The target is a GIY-YIG domain-containing protein: MEEKKETIQKNYTYILKCSDGTLYTGWTNDLTKRLKAHNDGRGARYTKTRRPVALAYYESFCSKEEAMRREYEIKHLTRKEKEKLIQNQKENPA

The starting antibody Fv, numbered sequentially along each chain, is: VH: QVQLVQSGAEVKKPGASVKVSCKAFGYTSLYAPIHWVRQAPGQGLEWVGWIRPAYGTTRYAQKFQGRVTMTRDTSISTAYMELSRLRSDDTAVYYCARQSPQGVMMLYSWGQGTMVTVSS VL: DIQMTQSPSSVSASVGDRVTIACQASQYVDDEVNWYQQRPGKAPQLLIYKASTLYSGVPSRFSGSGSGTDFTLTINSLQPEDFATYYCQQVLYYPLTFGGGTKLEIK

Predicted structure:
């Protein structure tokens, strides 16, 4: 067996802006499904009472492990640092 | 916008190694991969691999595994590609290119290229 | 490795013409295909990603279509600056393979 069939997986780390102005950080392999789940009240306890939520920021990774690592890092940023991530992405769309 | 500026042209003998640099200017995300793509004279594009600067994680095309090493220095926003045990068919322009941090595998910004010539 | 076969390898056309360039993958790649333009002596530039999405700032005369194994780049109303070589790239499987290129020459 010479060839490894390895697809490029899509994993996301994201920030939601909640209805109370707070920020929620998560990871998922499907942003669309995950955002819908949050707004349907099936996402997380934190966001359930703070609906509607909007996608404010995201990054993509080829592995679940990297997305989860980044989620941990972002969760430990200050509010000001998270706001900077959000603003920089708005100003520098790719 | 991101600008990528590469080191200058190199002339090497077979068996030597070469290290090409790629410095990013403007807004950069350490979490978006930097890819390396080469083009032999008169030929098409060939993907070499990528590095994610934040974590130093890499992925190489199998044909370069064992001969290529990608590294970075995040303090100066610079990625490197080193290719060892050079042979004449490694003669090519080597490009770095930035992938979108937002999940789409697309190379939206390219360096100017670095010509590497391997001749005896 | 997935082969990406481009056709034609070269094409001559006049300003104002419609040009179609094909790219065929050796196995299913969904819509994970990008198109690049490379002018002589320059680095490649992204035109289209996800088979049909036009990259920001790219003129609307460029369009892409296809899914699965068969992909097409179309240039409507060819302009003199479109003289270049065009490459497709599949990005579903490692390694990220490019097509062999299509050289577009203006008559």

All structures, gains, losses and neutral effects described here are computed rather than measured.

The first variant changes light-chain Leu92 to Gln and is predicted to bind more tightly than the start. With either side chain, this CDR-L3 position forms a backbone-to-backbone hydrogen bond with target Ile8. Nearby light-chain Tyr94 gains packing against target Glu6, so the benefit may be indirect. This variant becomes the running best.

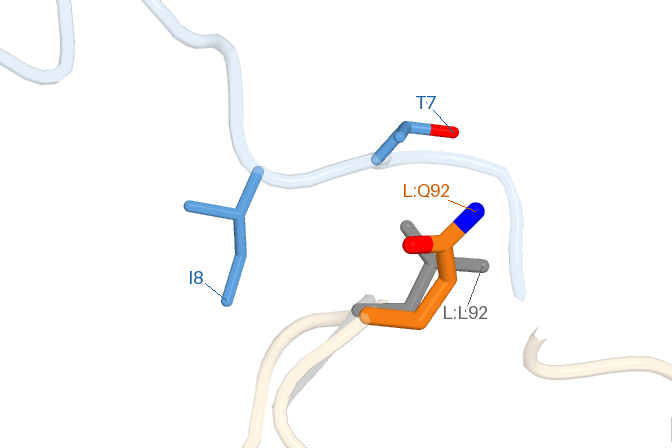
Light-chain Leu92 to Gln, with the old side chain in gray, the new one in orange, and target Thr7 and Ile8 in blue. Throughout, dashed lines are the polar contacts of just the one model drawn; a bond that most other predictions lack is treated as absent in the text.

Mutating heavy-chain Gln102 to Gly gives a large predicted loss. The CDR-H3 glutamine lies against target Tyr58 and Gln89 and hydrogen-bonds to the latter, while the glycine variant cannot be placed reliably. Removing those side-chain contacts and loosening the loop may both contribute. Glutamine stays.

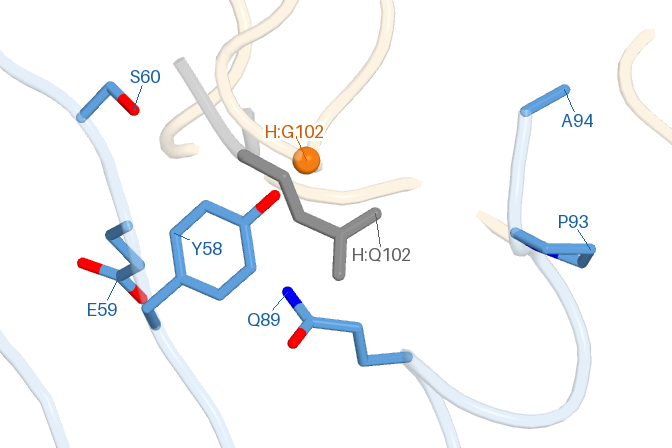
Heavy-chain Gln102 to Gly, with target Tyr58, Ser60 and Gln89.

Heavy-chain Met105 to Leu, also in CDR-H3, is predicted to be tolerated. Both side chains rest on target Ile8, suggesting that a similarly sized hydrophobic residue serves equally well. The running best keeps methionine.

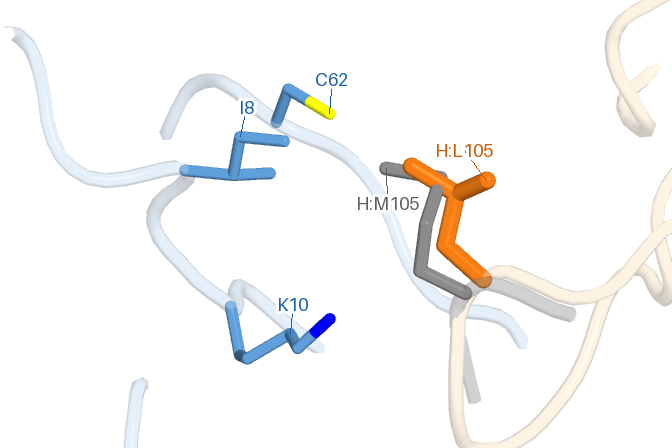
Heavy-chain Met105 to Leu beside target Ile8, Lys10 and Cys62.

With heavy-chain Tyr55 to Asn and heavy-chain Gly103 to Leu together, the modelled interaction gets much weaker. The CDR-H2 tyrosine covers Glu66, Arg69 and Glu73 on a target helix and hydrogen-bonds to Glu73, while the CDR-H3 glycine bonds through its backbone to target Ser60. The variant has no dependable pose. Asparagine may be too short to span the helix face, but the effects of the mutations cannot be separated, and neither is kept.

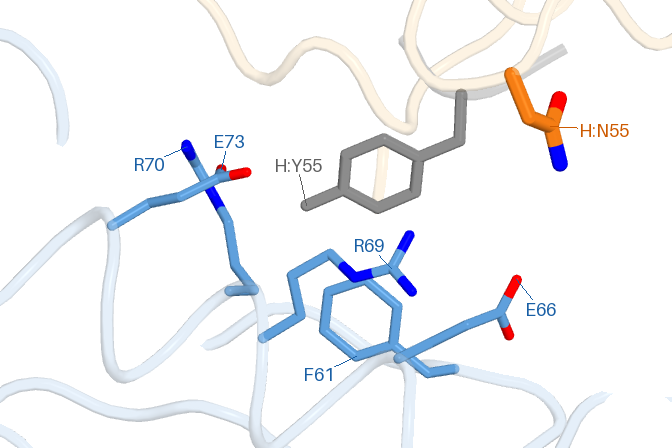
Heavy-chain Tyr55 to Asn, with target Glu66, Arg69 and Glu73.

Changing heavy-chain Thr57 to Ser in CDR-H2 leaves predicted binding about the same. Serine preserves the hydrogen bond to target Glu66 but gives up threonine's packing there, so the methyl group appears dispensable. The running best is unchanged.

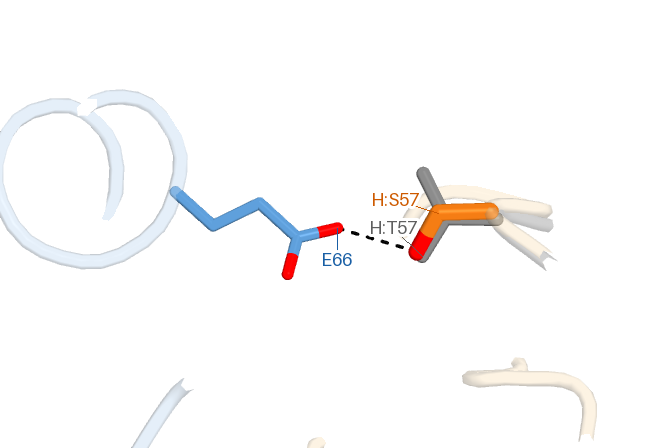
Heavy-chain Thr57 to Ser next to target Glu66.

A variant pairing heavy-chain Thr57 to Ser with heavy-chain Pro101 to Leu comes out ahead in the prediction. Serine again hydrogen-bonds to target Glu66. In CDR-H3, leucine retains proline's backbone bond to target Ser60 and adds packing against Glu59 on the same strand. Meanwhile, heavy-chain Tyr31 loses its contact with that glutamate, and heavy-chain Ser100 loses its hydrogen bond to the backbone of target Ala94. Because the serine mutation alone is neutral, leucine is the likelier source of the gain. Both mutations are carried forward.

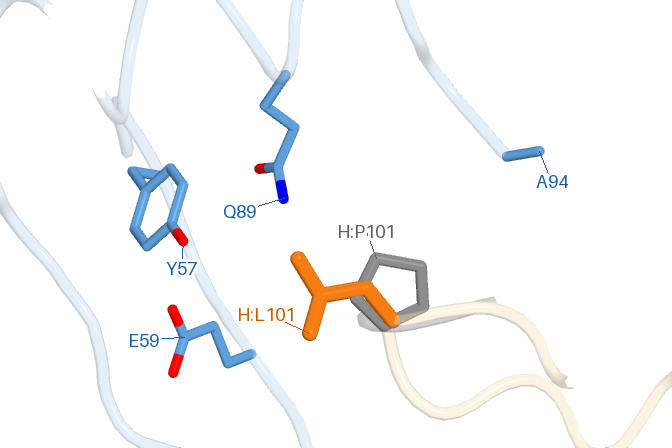
Heavy-chain Pro101 to Leu, with target Tyr57, Glu59, Gln89 and Ala94.

Heavy-chain Arg52 to Gly is predicted to be severely damaging. This CDR-H2 arginine packs against target Phe61 and Glu66 and forms a salt bridge with the glutamate. Glycine supplies neither bulk nor charge, which probably explains the loss, although the variant's position on the target is uncertain. Arginine is retained.

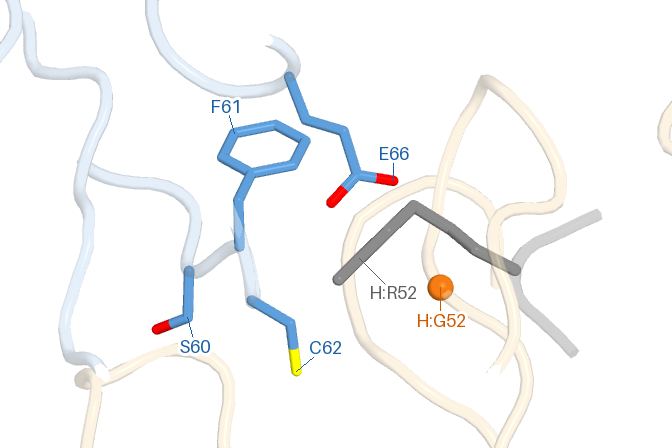
Heavy-chain Arg52 to Gly near target Phe61, Cys62 and Glu66.

The variant combining heavy-chain Tyr31 to Leu and light-chain Tyr55 to Leu is predicted to bind far more weakly. In CDR-H1, leucine still meets target Phe61 and Arg70 but cannot make tyrosine's hydrogen bonds to target Arg70 and Glu73. The CDR-L2 tyrosine only grazes target Ala94, and its replacement makes no consistent contact. The missing hydrogen bonds are the more plausible cause, though neither mutation is tested alone. Both tyrosines stay.

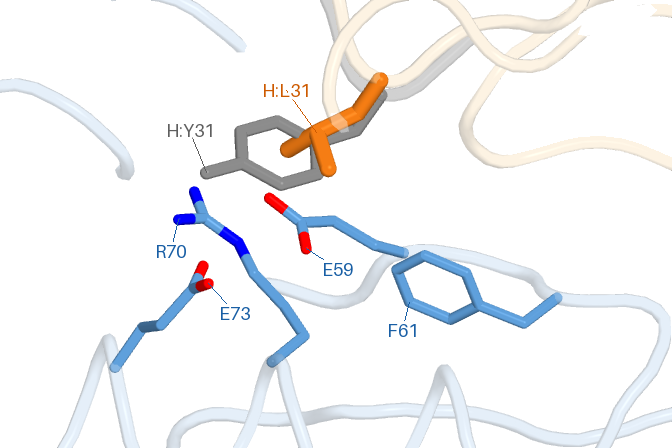
Heavy-chain Tyr31 to Leu, with target Phe61, Arg70 and Glu73.

Light-chain Tyr93 to Lys comes out far behind in the prediction. The CDR-L3 tyrosine sits against target Thr7. Lysine reaches both Glu6 and Thr7 of the target, but the pose shifts and light-chain Tyr94 loses its packing on that glutamate. The aromatic ring may help seat the loop in a way that a flexible, charged side chain does not. The mutation is dropped.

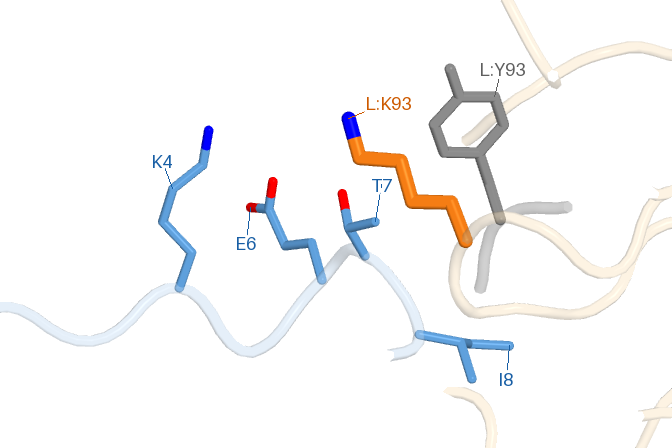
Light-chain Tyr93 to Lys alongside target Glu6, Thr7 and Ile8.

Changing heavy-chain Tyr108 to Asp produces a predicted loss. The CDR-H3 tyrosine packs against Ala94, the last residue of the target sequence, whereas aspartate hardly reaches it. A short, charged side chain is probably a poor partner for alanine, and a new hydrogen bond from the backbone of heavy-chain Leu101 to target Ser60 does not make up the difference. The running best stands.

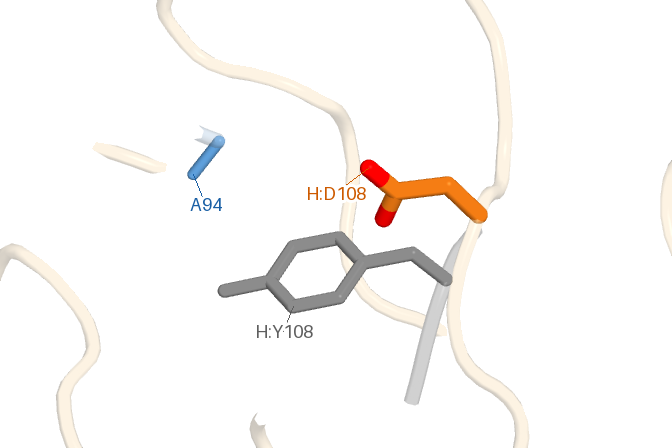
Heavy-chain Tyr108 to Asp beside target Ala94.

Mutating heavy-chain Gly103 to Val gives a large predicted gain. Both residues only brush target Ser60, so direct contact does not explain the result. Elsewhere in CDR-H3, heavy-chain Ser100 regains its hydrogen bond to the backbone of target Ala94, and heavy-chain Leu101 adds backbone hydrogen bonds to target Ser60 and Ala94. One possibility is that β-branched valine restricts a flexible loop to a shape that suits the target. This variant becomes the running best.

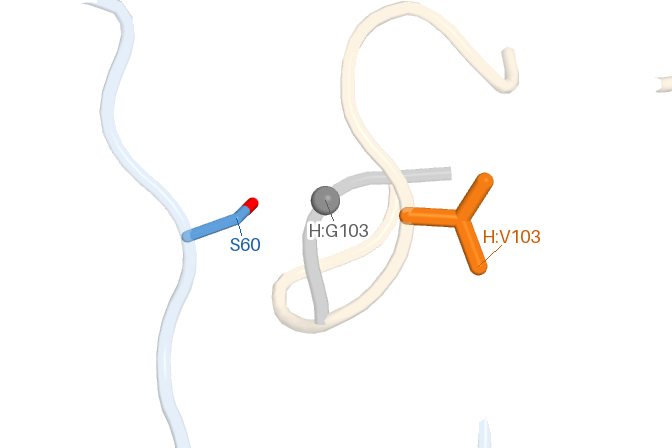
Heavy-chain Gly103 to Val next to target Ser60.

With heavy-chain Trp50 to Phe, the modelled interaction is essentially unchanged. The CDR-H2 tryptophan lies against target Cys62, while the smaller ring makes only marginal contact. Close packing here seems to contribute little, and tryptophan remains.

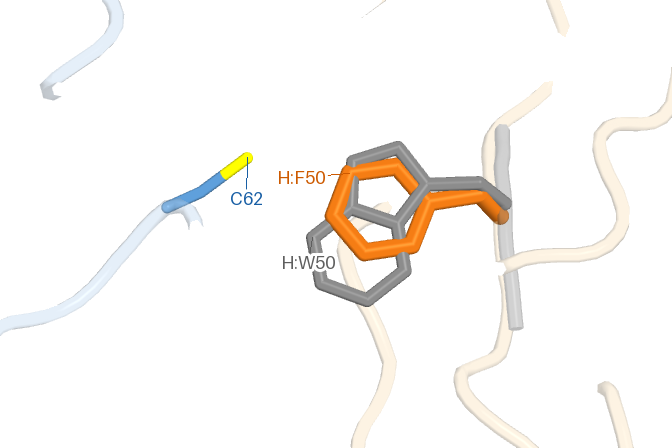
Heavy-chain Trp50 to Phe, with target Cys62.

Heavy-chain Tyr108 to Phe is predicted to be neutral. The ring still rests on target Ala94, which, set against the aspartate result, suggests that it matters more than the hydroxyl. Heavy-chain Ser100 and Leu101 lose their hydrogen bonds to that alanine at no evident cost, so those bonds are unlikely to explain the valine gain by themselves. The mutation is not adopted.

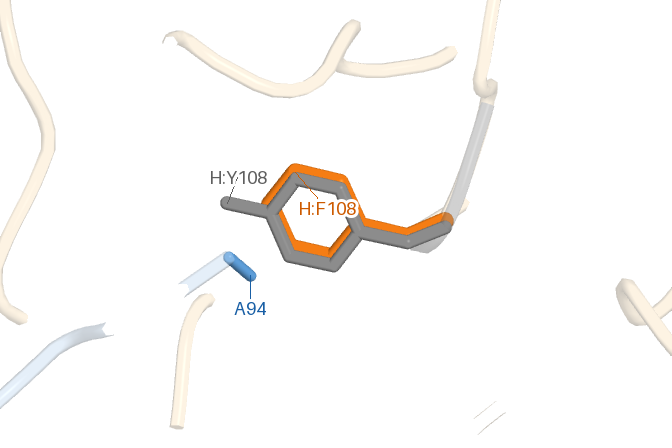
Heavy-chain Tyr108 to Phe beside target Ala94.

Combining heavy-chain Leu101 to Pro with heavy-chain Gln102 to Arg comes out level in the prediction. Proline keeps the hydrogen bonds to target Ser60 but loses the packing on target Glu59 and the backbone bond to target Ala94. Arginine still lies against target Tyr58 and Gln89, and trades the hydrogen bond to Gln89 for a backbone bond to target Ser60 and for packing and hydrogen bonding with target Pro93. These contacts may offset the removal of leucine, but the individual effects are unresolved. Neither mutation is carried forward.

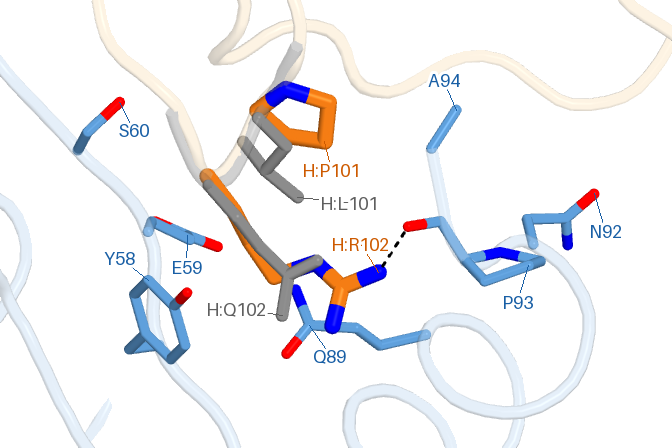
Heavy-chain Leu101 to Pro and Gln102 to Arg, with target Tyr58, Glu59, Ser60, Gln89 and Pro93.

Heavy-chain Ser100 to Asn together with light-chain Gln92 to Tyr is predicted to be tolerated, with no clear gain. Asparagine replaces serine's hydrogen bond to target Ala94 with glancing contacts at target Ser60, Pro93 and Ala94, and heavy-chain Leu101 also loses its bond to the alanine. Tyrosine maintains the backbone pairing with target Ile8 and adds packing on target Thr7. The effects may be small or may cancel, and the running best is retained.

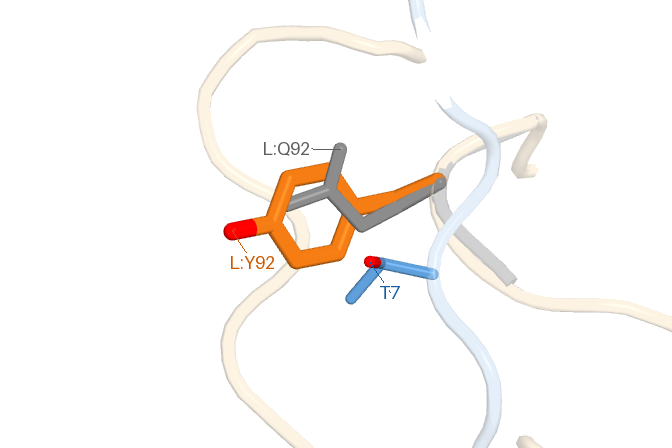
Light-chain Gln92 to Tyr near target Thr7.

The best design overall carries light-chain Leu92 to Gln and heavy-chain Thr57 to Ser, Pro101 to Leu and Gly103 to Val. It is predicted to bind far more tightly than the start, with a confidently modelled interface.

Its sequence is: VH: QVQLVQSGAEVKKPGASVKVSCKAFGYTSLYAPIHWVRQAPGQGLEWVGWIRPAYGSTRYAQKFQGRVTMTRDTSISTAYMELSRLRSDDTAVYYCARQSLQVVMMLYSWGQGTMVTVSS VL: DIQMTQSPSSVSASVGDRVTIACQASQYVDDEVNWYQQRPGKAPQLLIYKASTLYSGVPSRFSGSGSGTDFTLTINSLQPEDFATYYCQQVQYYPLTFGGGTKLEIK

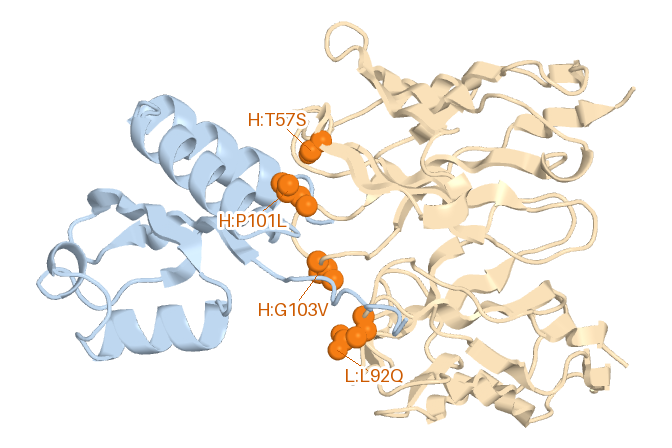
The whole final complex, with the target in pale blue, the binder in pale orange, and side chains that differ from the start as orange spheres.

Against this target, the predictions favor large side chains that combine packing with polar bonds around target Phe61 and the helix from Glu66 to Glu73. Heavy-chain Arg52 supplies the complementary charge, and serine or threonine at heavy-chain 57 supplies a hydroxyl. Heavy-chain Tyr31 and Tyr55 also appear important, although that evidence comes from paired mutations.

Along the target's Tyr58 to Ser60 strand and its C-terminal end, the predictions favor a CDR-H3 with leucine at 101, glutamine or possibly arginine at 102, valine at 103, methionine or leucine at 105, and an aromatic ring at 108. At the target's Glu6 to Ile8 loop, they favor backbone pairing through light-chain 92 and 94, with glutamine preferred to leucine at 92 and tyrosine kept at 93.

The changes to avoid, on these predictions, are glycine at heavy-chain 52 or 102, aspartate at heavy-chain 108, lysine at light-chain 93 and, more tentatively, replacement of the tyrosines facing the target helix.